# Designing a minibinder against a restriction-modification specificity protein

The target was a bacterial type I restriction modification DNA specificity domain-containing protein.

Target sequence: MRKACKIVDVNLFDIRFKTLGEIAKDKLEYGSGASAVEYNDKVRYIRITDIDNFGNLKSEKVSPSKIEEKYYLDYGDILFARSGATVGKNFIYNDNQKAIFAGYLIRLKVNEKVANPKYVYNCLNTTSYKNFIFRKKGMSSKPNINAKQYSEFKIPVPPVPVQEQVVKILDKFDTLINDINVGLPKEIELRQKQYEYYREKLLDFKK

Starting binder: MLKKIQKIIKRIRQAFFDIVFDLVASGEELSEDEWDLLIDLFKDLLKILKKIFKKEKKKKKKKKKKK

Predicted complex (target, then binder):
Amino acid sequence: MRKACKIVDVNLFDIRFKTLGEIAKDKLEYGSGASAVEYNDKVRYIRITDIDNFGNLKSEKVSPSKIEEKYYLDYGDILFARSGATVGKNFIYNDNQKAIFAGYLIRLKVNEKVANPKYVYNCLNTTSYKNFIFRKKGMSSKPNINAKQYSEFKIPVPPVPVQEQVVKILDKFDTLINDINVGLPKEIELRQKQYEYYREKLLDFKK
Amino acid sequence: MLKKIQKIIKRIRQAFFDIVFDLVASGEELSEDEWDLLIDLFKDLLKILKKIFKKEKKKKKKKKKKK
Repeated sequence: MRKACKIVDVNLFDIRFKTLGEIAKDKLEYGSGASAVEYNDKVRYIRITDIDNFGNLKSEKVSPSKIEEKYYLDYGDILFARSGATVGKNFIYNDNQKAIFAGYLIRLKVNEKVANPKYVYNCLNTTSYKNFIFRKKGMSSKPNINAKQYSEFKIPVPPVPVQEQVVKILDKFDTLINDINVGLPKEIELRQKQYEYYREKLLDFKK
Repeated sequence: MLKKIQKIIKRIRQAFFDIVFDLVASGEELSEDEWDLLIDLFKDLLKILKKIFKKEKKKKKKKKKKK
């Protein structure tokens, strides 16, 4: 049985666009004011500097100097950079590790009754988003976009089942992309270790 | 070669989402059959890309097995 009848049944064009504020569970929230300290093997502290240019968490971990439960990240939470050269940079938390986020980040908790978090995250990687960031940050030497301004970004919101179909295909692309990343570096590393081992043996035998 | 394949896969992924985003944003009504065709097109494209990736992976594996 097809779900197209439900897609067609949501035929009110005026409700197809929603702001990030409208799709959020709560108001967009600033992070913790805690200092970064040595990683304690329990709670990771996520700052903008811990996120690389490809949307991945760096391997080096730190912990927050203090913990408040309201700053714990859940799977699917989206973070935005609010100031400086990184304004508009965004990240989706896809980990089950205990982590809190720093105060120079803004968190969106997506209301999953309204939108799929991965679908929303992909909307933040479009020309529409880039244009929004450009308009909001201005031309100042110290750009800034606050939580209210981020909450005003509009995305097209089809019915949740349509979003889920889209995300399933995106996940298959991501799996394939990640398989190339994991396999290729490990294969290069193994080759290099093999070369170093045999090179040393060969030099020994010639002496 | 695998990095070139990865770059192509990333571009196709982005093209897929851009098409979906623009269709929903434009208010164009797709029939169920048209939507299913779009989804099936990209599923088929993924199958082709997986075959290309597996073929290149086997090619590198043969280079590792010296005789």

Every structure and ranking here came from a computer prediction, and none was measured in a laboratory.

## The binder's two helices

The first candidate, D18->Q + F53->N, ranked far lower than the starting design. The binder's F53 had rested against the target's L176 and I180. N53 kept those neighbors and hydrogen-bonded to target D179, Q18 settled against target T126, and the binder shifted. A polar amide may have been a poor cover for that hydrophobic patch, though neither replacement was tested alone.

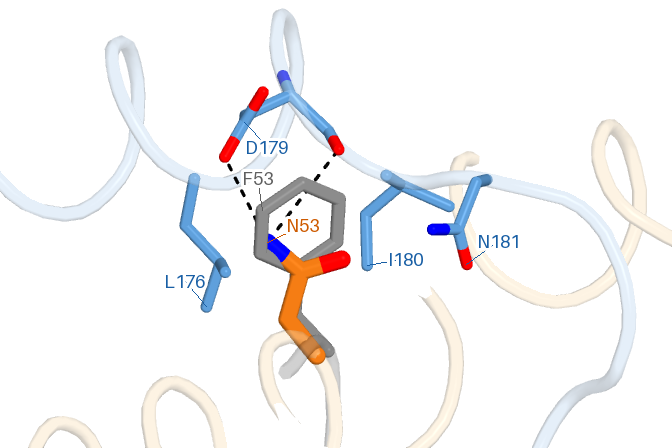
F53->N near target L176, D179 and I180, with the old binder overlaid on the new pose, the old side chain gray, the new one orange and target residues blue. Each close-up shows one of several predicted models, with close polar atoms joined by dashes; the description keeps to bonds found in a majority of the models.

V20->I + F42->L also ranked far lower, and the binder could no longer be placed reliably. V20 had touched the target's V166, while F42 had only grazed target F173. Both replacements preserved hydrophobic character, and those sparse contacts did not explain so large a drop.

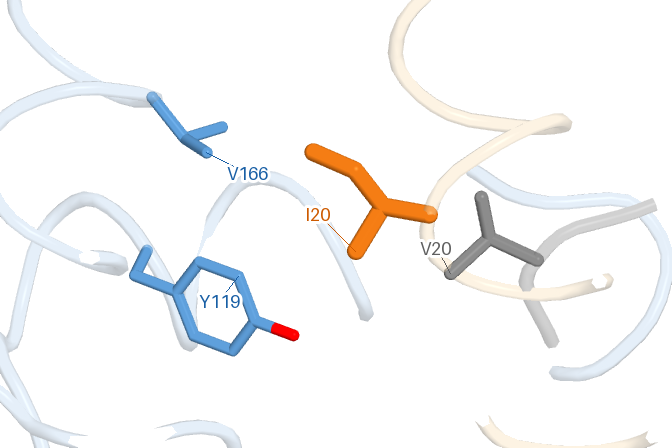
V20->I beside target Y119 and V166.

With L2->D + R13->Q + F17->D, the design ranked far lower and had no dependable placement. L2 had been peripheral, but R13 had formed a salt bridge with the target's D174 and a hydrogen bond with its N122. The binder's F17 had nestled among target Y119, N122, C123, T126, V166 and L170. Burying a carboxylate in such a largely nonpolar pocket is usually costly, and glutamine cannot form a salt bridge, so either could have contributed.

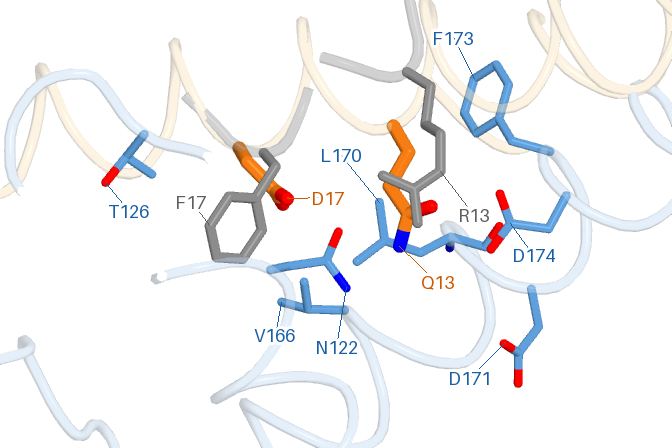
F17->D and R13->Q, overlaid on the earlier pose, near target N122, L170 and D174.

R13->A + K60->A + K63->H ranked far lower too, with the binder in a different pose. A13 still touched the target's F173 but lost arginine's links to target N122, L170 and D174. Since neither lysine had much contact to lose, the missing arginine was the likeliest cause.

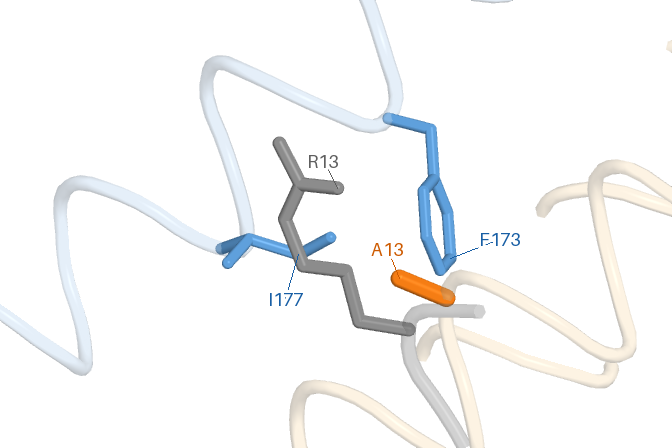
R13->A near target F173 and I177, with the old binder overlaid on the new pose.

Q6->K + W35->F ranked higher and became the best design so far. Like the glutamine before it, K6 lay against the target's I177 and I180 and hydrogen-bonded to its N181, although a bond to the I177 backbone disappeared. F35 stayed on target V162 and V166, trading tryptophan's hydrogen bond to target Q165 for close packing. The binder shifted, and its K60 gained a salt bridge with target E187. The smaller ring may have seated more comfortably, but the effects could not be separated. Both replacements were carried forward.

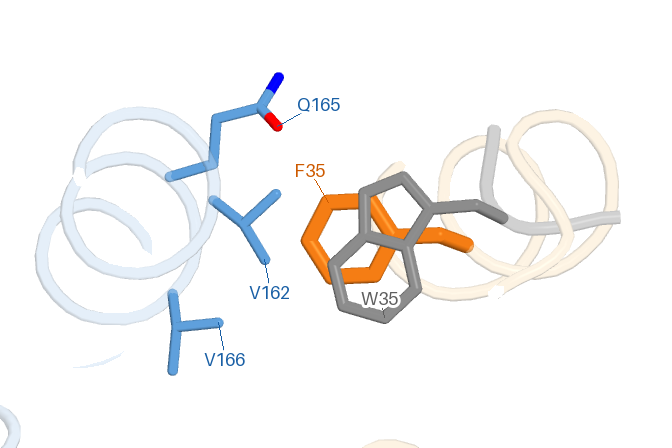
W35->F beside target V162, Q165 and V166.

## The aromatic core and its polar rim

F17->I + L30->H ranked far lower than this new best. Of the whole pocket that the binder's F17 had filled, isoleucine reached only target T126. H30 merely brushed target R16, and in the shifted pose F35 lost target Q165 and V166. Hydrophobicity alone seemed insufficient at position 17, where the reach of a ring probably mattered.

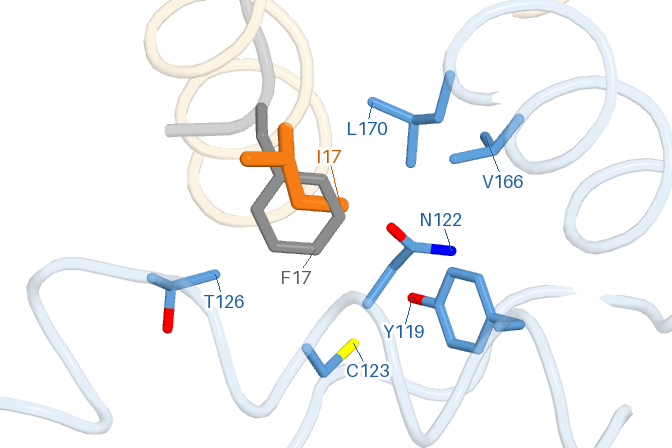
F17->I among target Y119, N122, C123, T126, V166 and L170.

The next candidate, Q14->E + K60->E, ranked lower. Q14 had hydrogen-bonded to the target's N125, including its backbone, whereas E14 made no lasting contact. E60 found a salt bridge with target R191 but put a negative charge beside target E187, the former partner of K60. Repulsion and lost hydrogen bonds plausibly outweighed the new pairing.

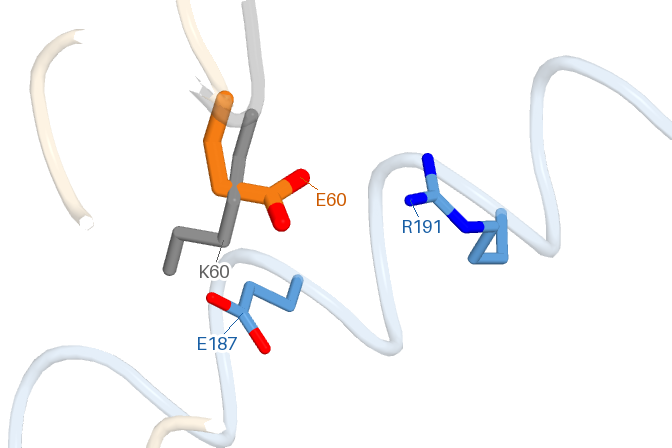
K60->E near target E187 and R191, with the old binder overlaid on the new pose.

R13->E + A25->F + F35->I ranked far lower, leaving the binder's position uncertain. Glutamate reversed the charge that had paired with the target's D174. Phenylalanine added bulk where A25 had fitted against the target's F17 and P156, and isoleucine removed the ring lying on target V162, Q165 and V166. Any of these might have disrupted the interface.

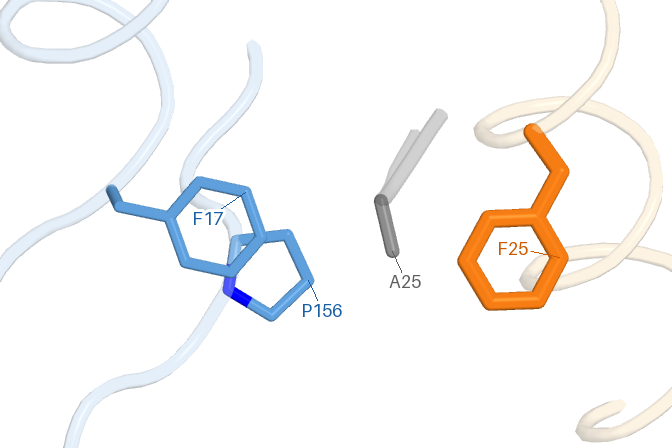
A25->F, overlaid on the earlier pose, beside target F17 and P156.

For F21->I + A25->L, the ranking was again far lower. F21 had spanned the target's C123, T126, S128 and P156, while I21 kept only P156 and picked up target Y119. L25 retained alanine's partners, but the binder moved, separating K50 from target L176 and K60 from target E187. A poorer local fit may thus have disturbed the other helix.

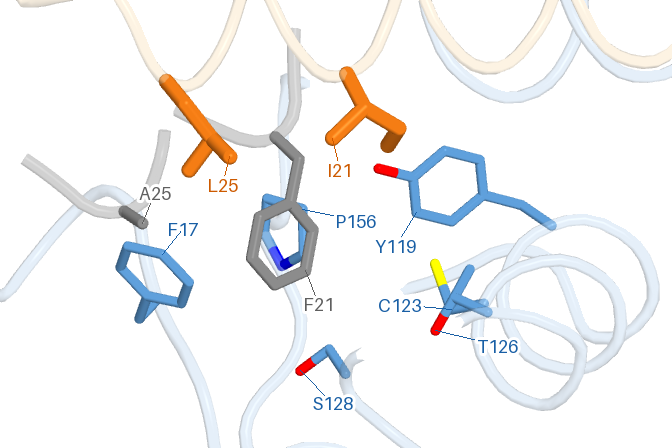
F21->I and A25->L near target F17, Y119, C123, T126, S128 and P156.

F35->L + K60->E ranked far lower. L35 held on to the target's V162 but lost its Q165 and V166, and E60 had no stable partner in the shifted pose. This was consistent with a preference for a ring at position 35, though the salt bridge to target E187 vanished at the same time.

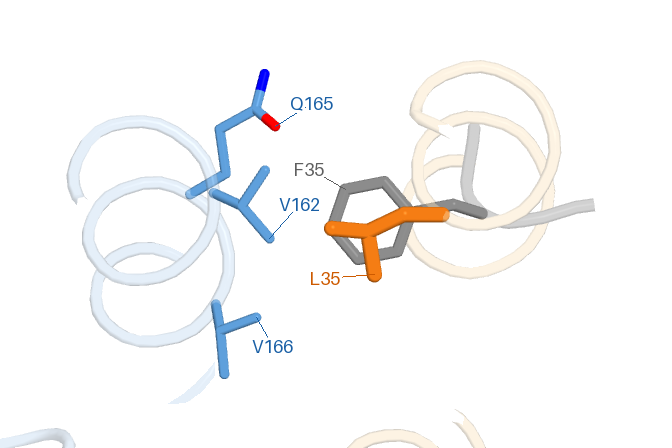
F35->L beside target V162, Q165 and V166.

## The flanks of the interface

K6->L + A25->S + F53->L ranked higher, and all three replacements were carried forward in the best design so far. L6 gave up the hydrogen bond to the target's N181 but stayed against its I177 and I180. L53 covered target L176 and I180 without phenylalanine's contact to target D179. Leucine plausibly suited this aliphatic surface. However, S25 only skimmed target F17 and P156, and the binder's I9 lost target F173 and L176, so the contacts did not fully explain the gain.

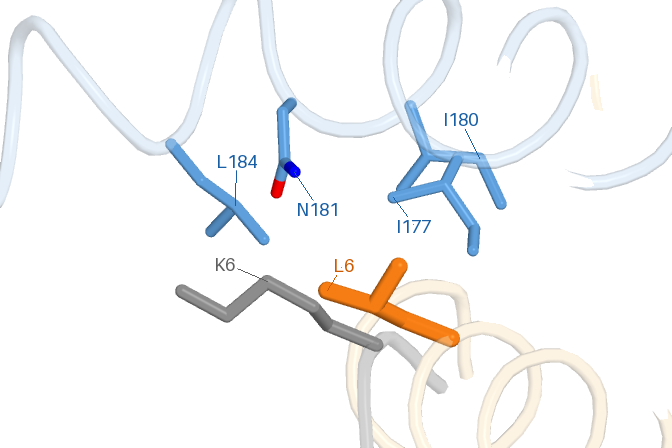
K6->L near target I177, I180, N181 and L184.

Against that design, L6->N + F21->H + L46->F ranked far lower. N6 restored the hydrogen bond to the target's N181 but lost its I177. The more polar H21 lost target C123 and S128, while F46 exchanged target I169 and F173 for L176. A backbone hydrogen bond between binder E28 and target I15 also disappeared. Poorer hydrophobic packing at several sites was a likely explanation.

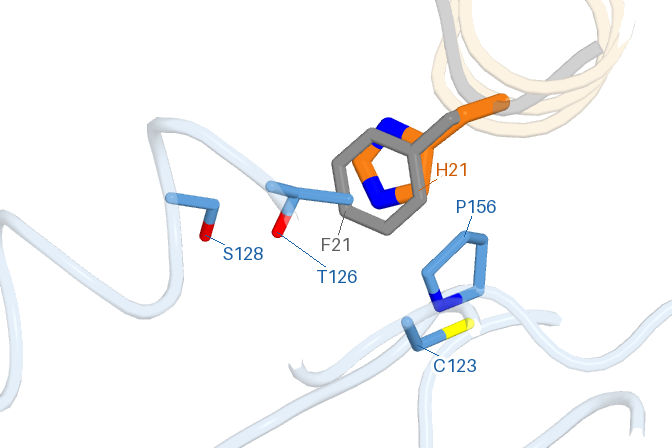
F21->H beside target C123, T126, S128 and P156.

K3->V + F21->T + E28->N ranked lower. V3 kept lysine's contact with the target's L184, but the small T21 reached only target P156. Backbone hydrogen bonds from binder positions 28 and 30 to target I15 and F13, respectively, were lost. Both the missing ring and the loosened backbone pairing may have hurt.

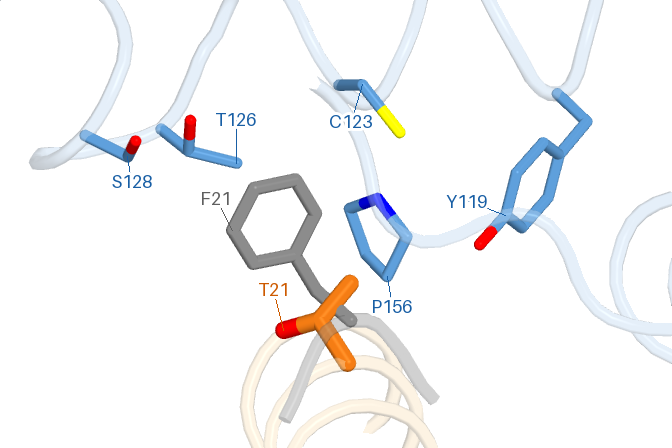
F21->T near target Y119, C123, T126, S128 and P156.

## Along the target's helical face

L6->F + F16->V + E28->Q ranked far lower and yielded no trustworthy pose. F16 had lain across the target's V166, I169 and L170, a stretch that valine was probably too short to cover. Extra bulk beside target I177 and I180, or a disturbance where E28 had bonded to target I15, could also have played a part.

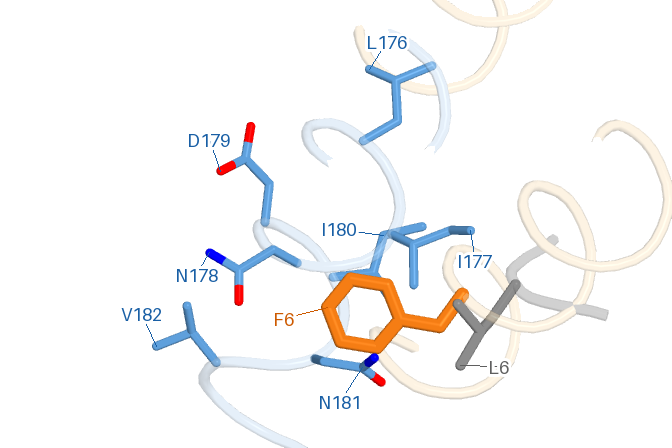
L6->F, overlaid on the earlier pose, near target I177, I180 and N181.

K3->R + K43->E ranked about level with the best design so far and was not kept. R3 touched the target's L184 as lysine had. E43 remained against target I169 and added a salt bridge with target K172. Such pairs often gain little, because both charges must give up favorable contact with water, and that may have applied here.

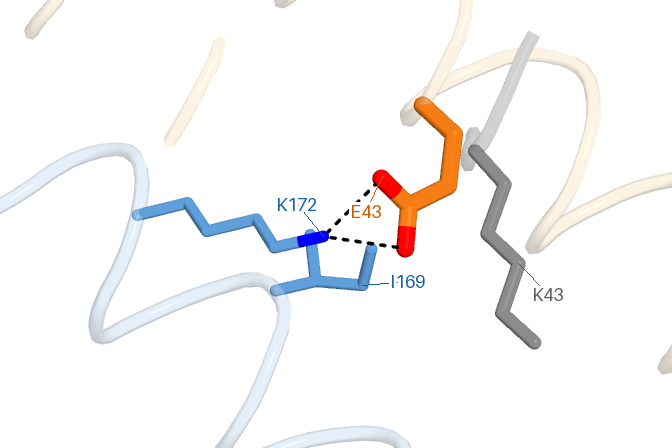
K43->E beside target I169 and K172.

I9->V + F16->K + E32->L ranked far lower, with no reliable placement. Lysine brought a charge to the position facing the target's nonpolar V166, I169 and L170, probably the largest penalty. The candidate also shortened I9, which had touched target I177, and replaced E32, which had lain against target N11 and F13 with a backbone hydrogen bond to N11.

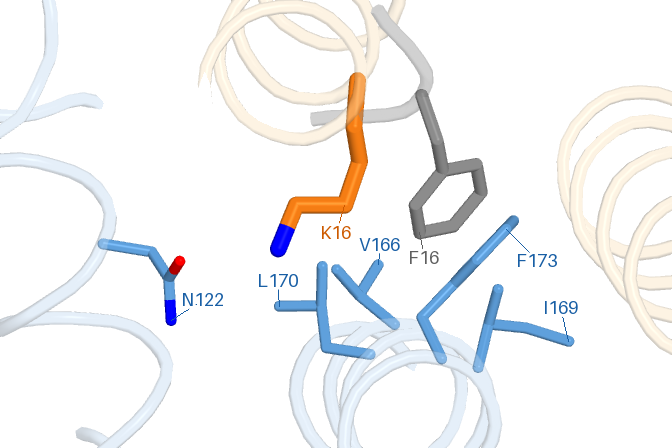
F16->K, overlaid on the earlier pose, near target V166, I169, L170 and F173.

## The whole interface

The best design overall carried Q6->L + A25->S + W35->F + F53->L. It ranked far higher than the start, and its interface was predicted with confidence.

Final binder: MLKKILKIIKRIRQAFFDIVFDLVSSGEELSEDEFDLLIDLFKDLLKILKKILKKEKKKKKKKKKKK

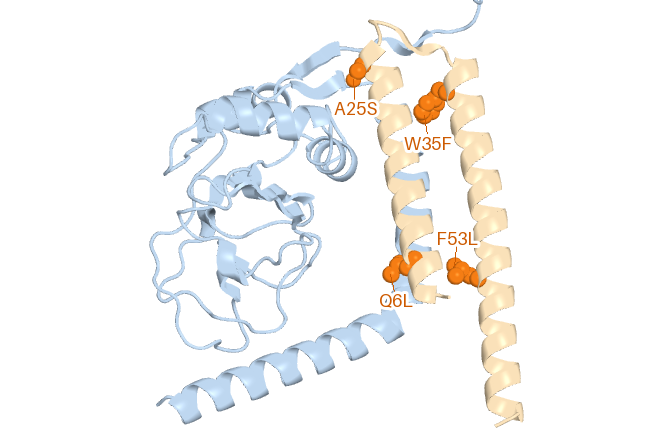
The final complex, with the target pale blue, the binder pale orange and side chains that differ from the start as orange spheres.

The predictions favored a binder with an aromatic core: F16 across target V166, I169 and L170, F17 in the pocket around target Y119 and C123, F21 between target C123 and P156, and F35 on target V162, Q165 and V166. Beside that core they favored R13, paired with target D174 and N122. Leucines at binder positions 6 and 53 suited the patch around target I180, while binder E28, L30 and E32 made backbone hydrogen bonds with target I15, F13 and N11.

Because replacements always came in groups, each preference remained an inference. Taken together, the predictions argued against exchanging the core rings for aliphatic, polar or charged side chains, removing the positive charge at binder position 13, or placing a large hydrophobic residue at 25 or a glutamate at 60. New polar contacts at the rim did not by themselves signal a better design.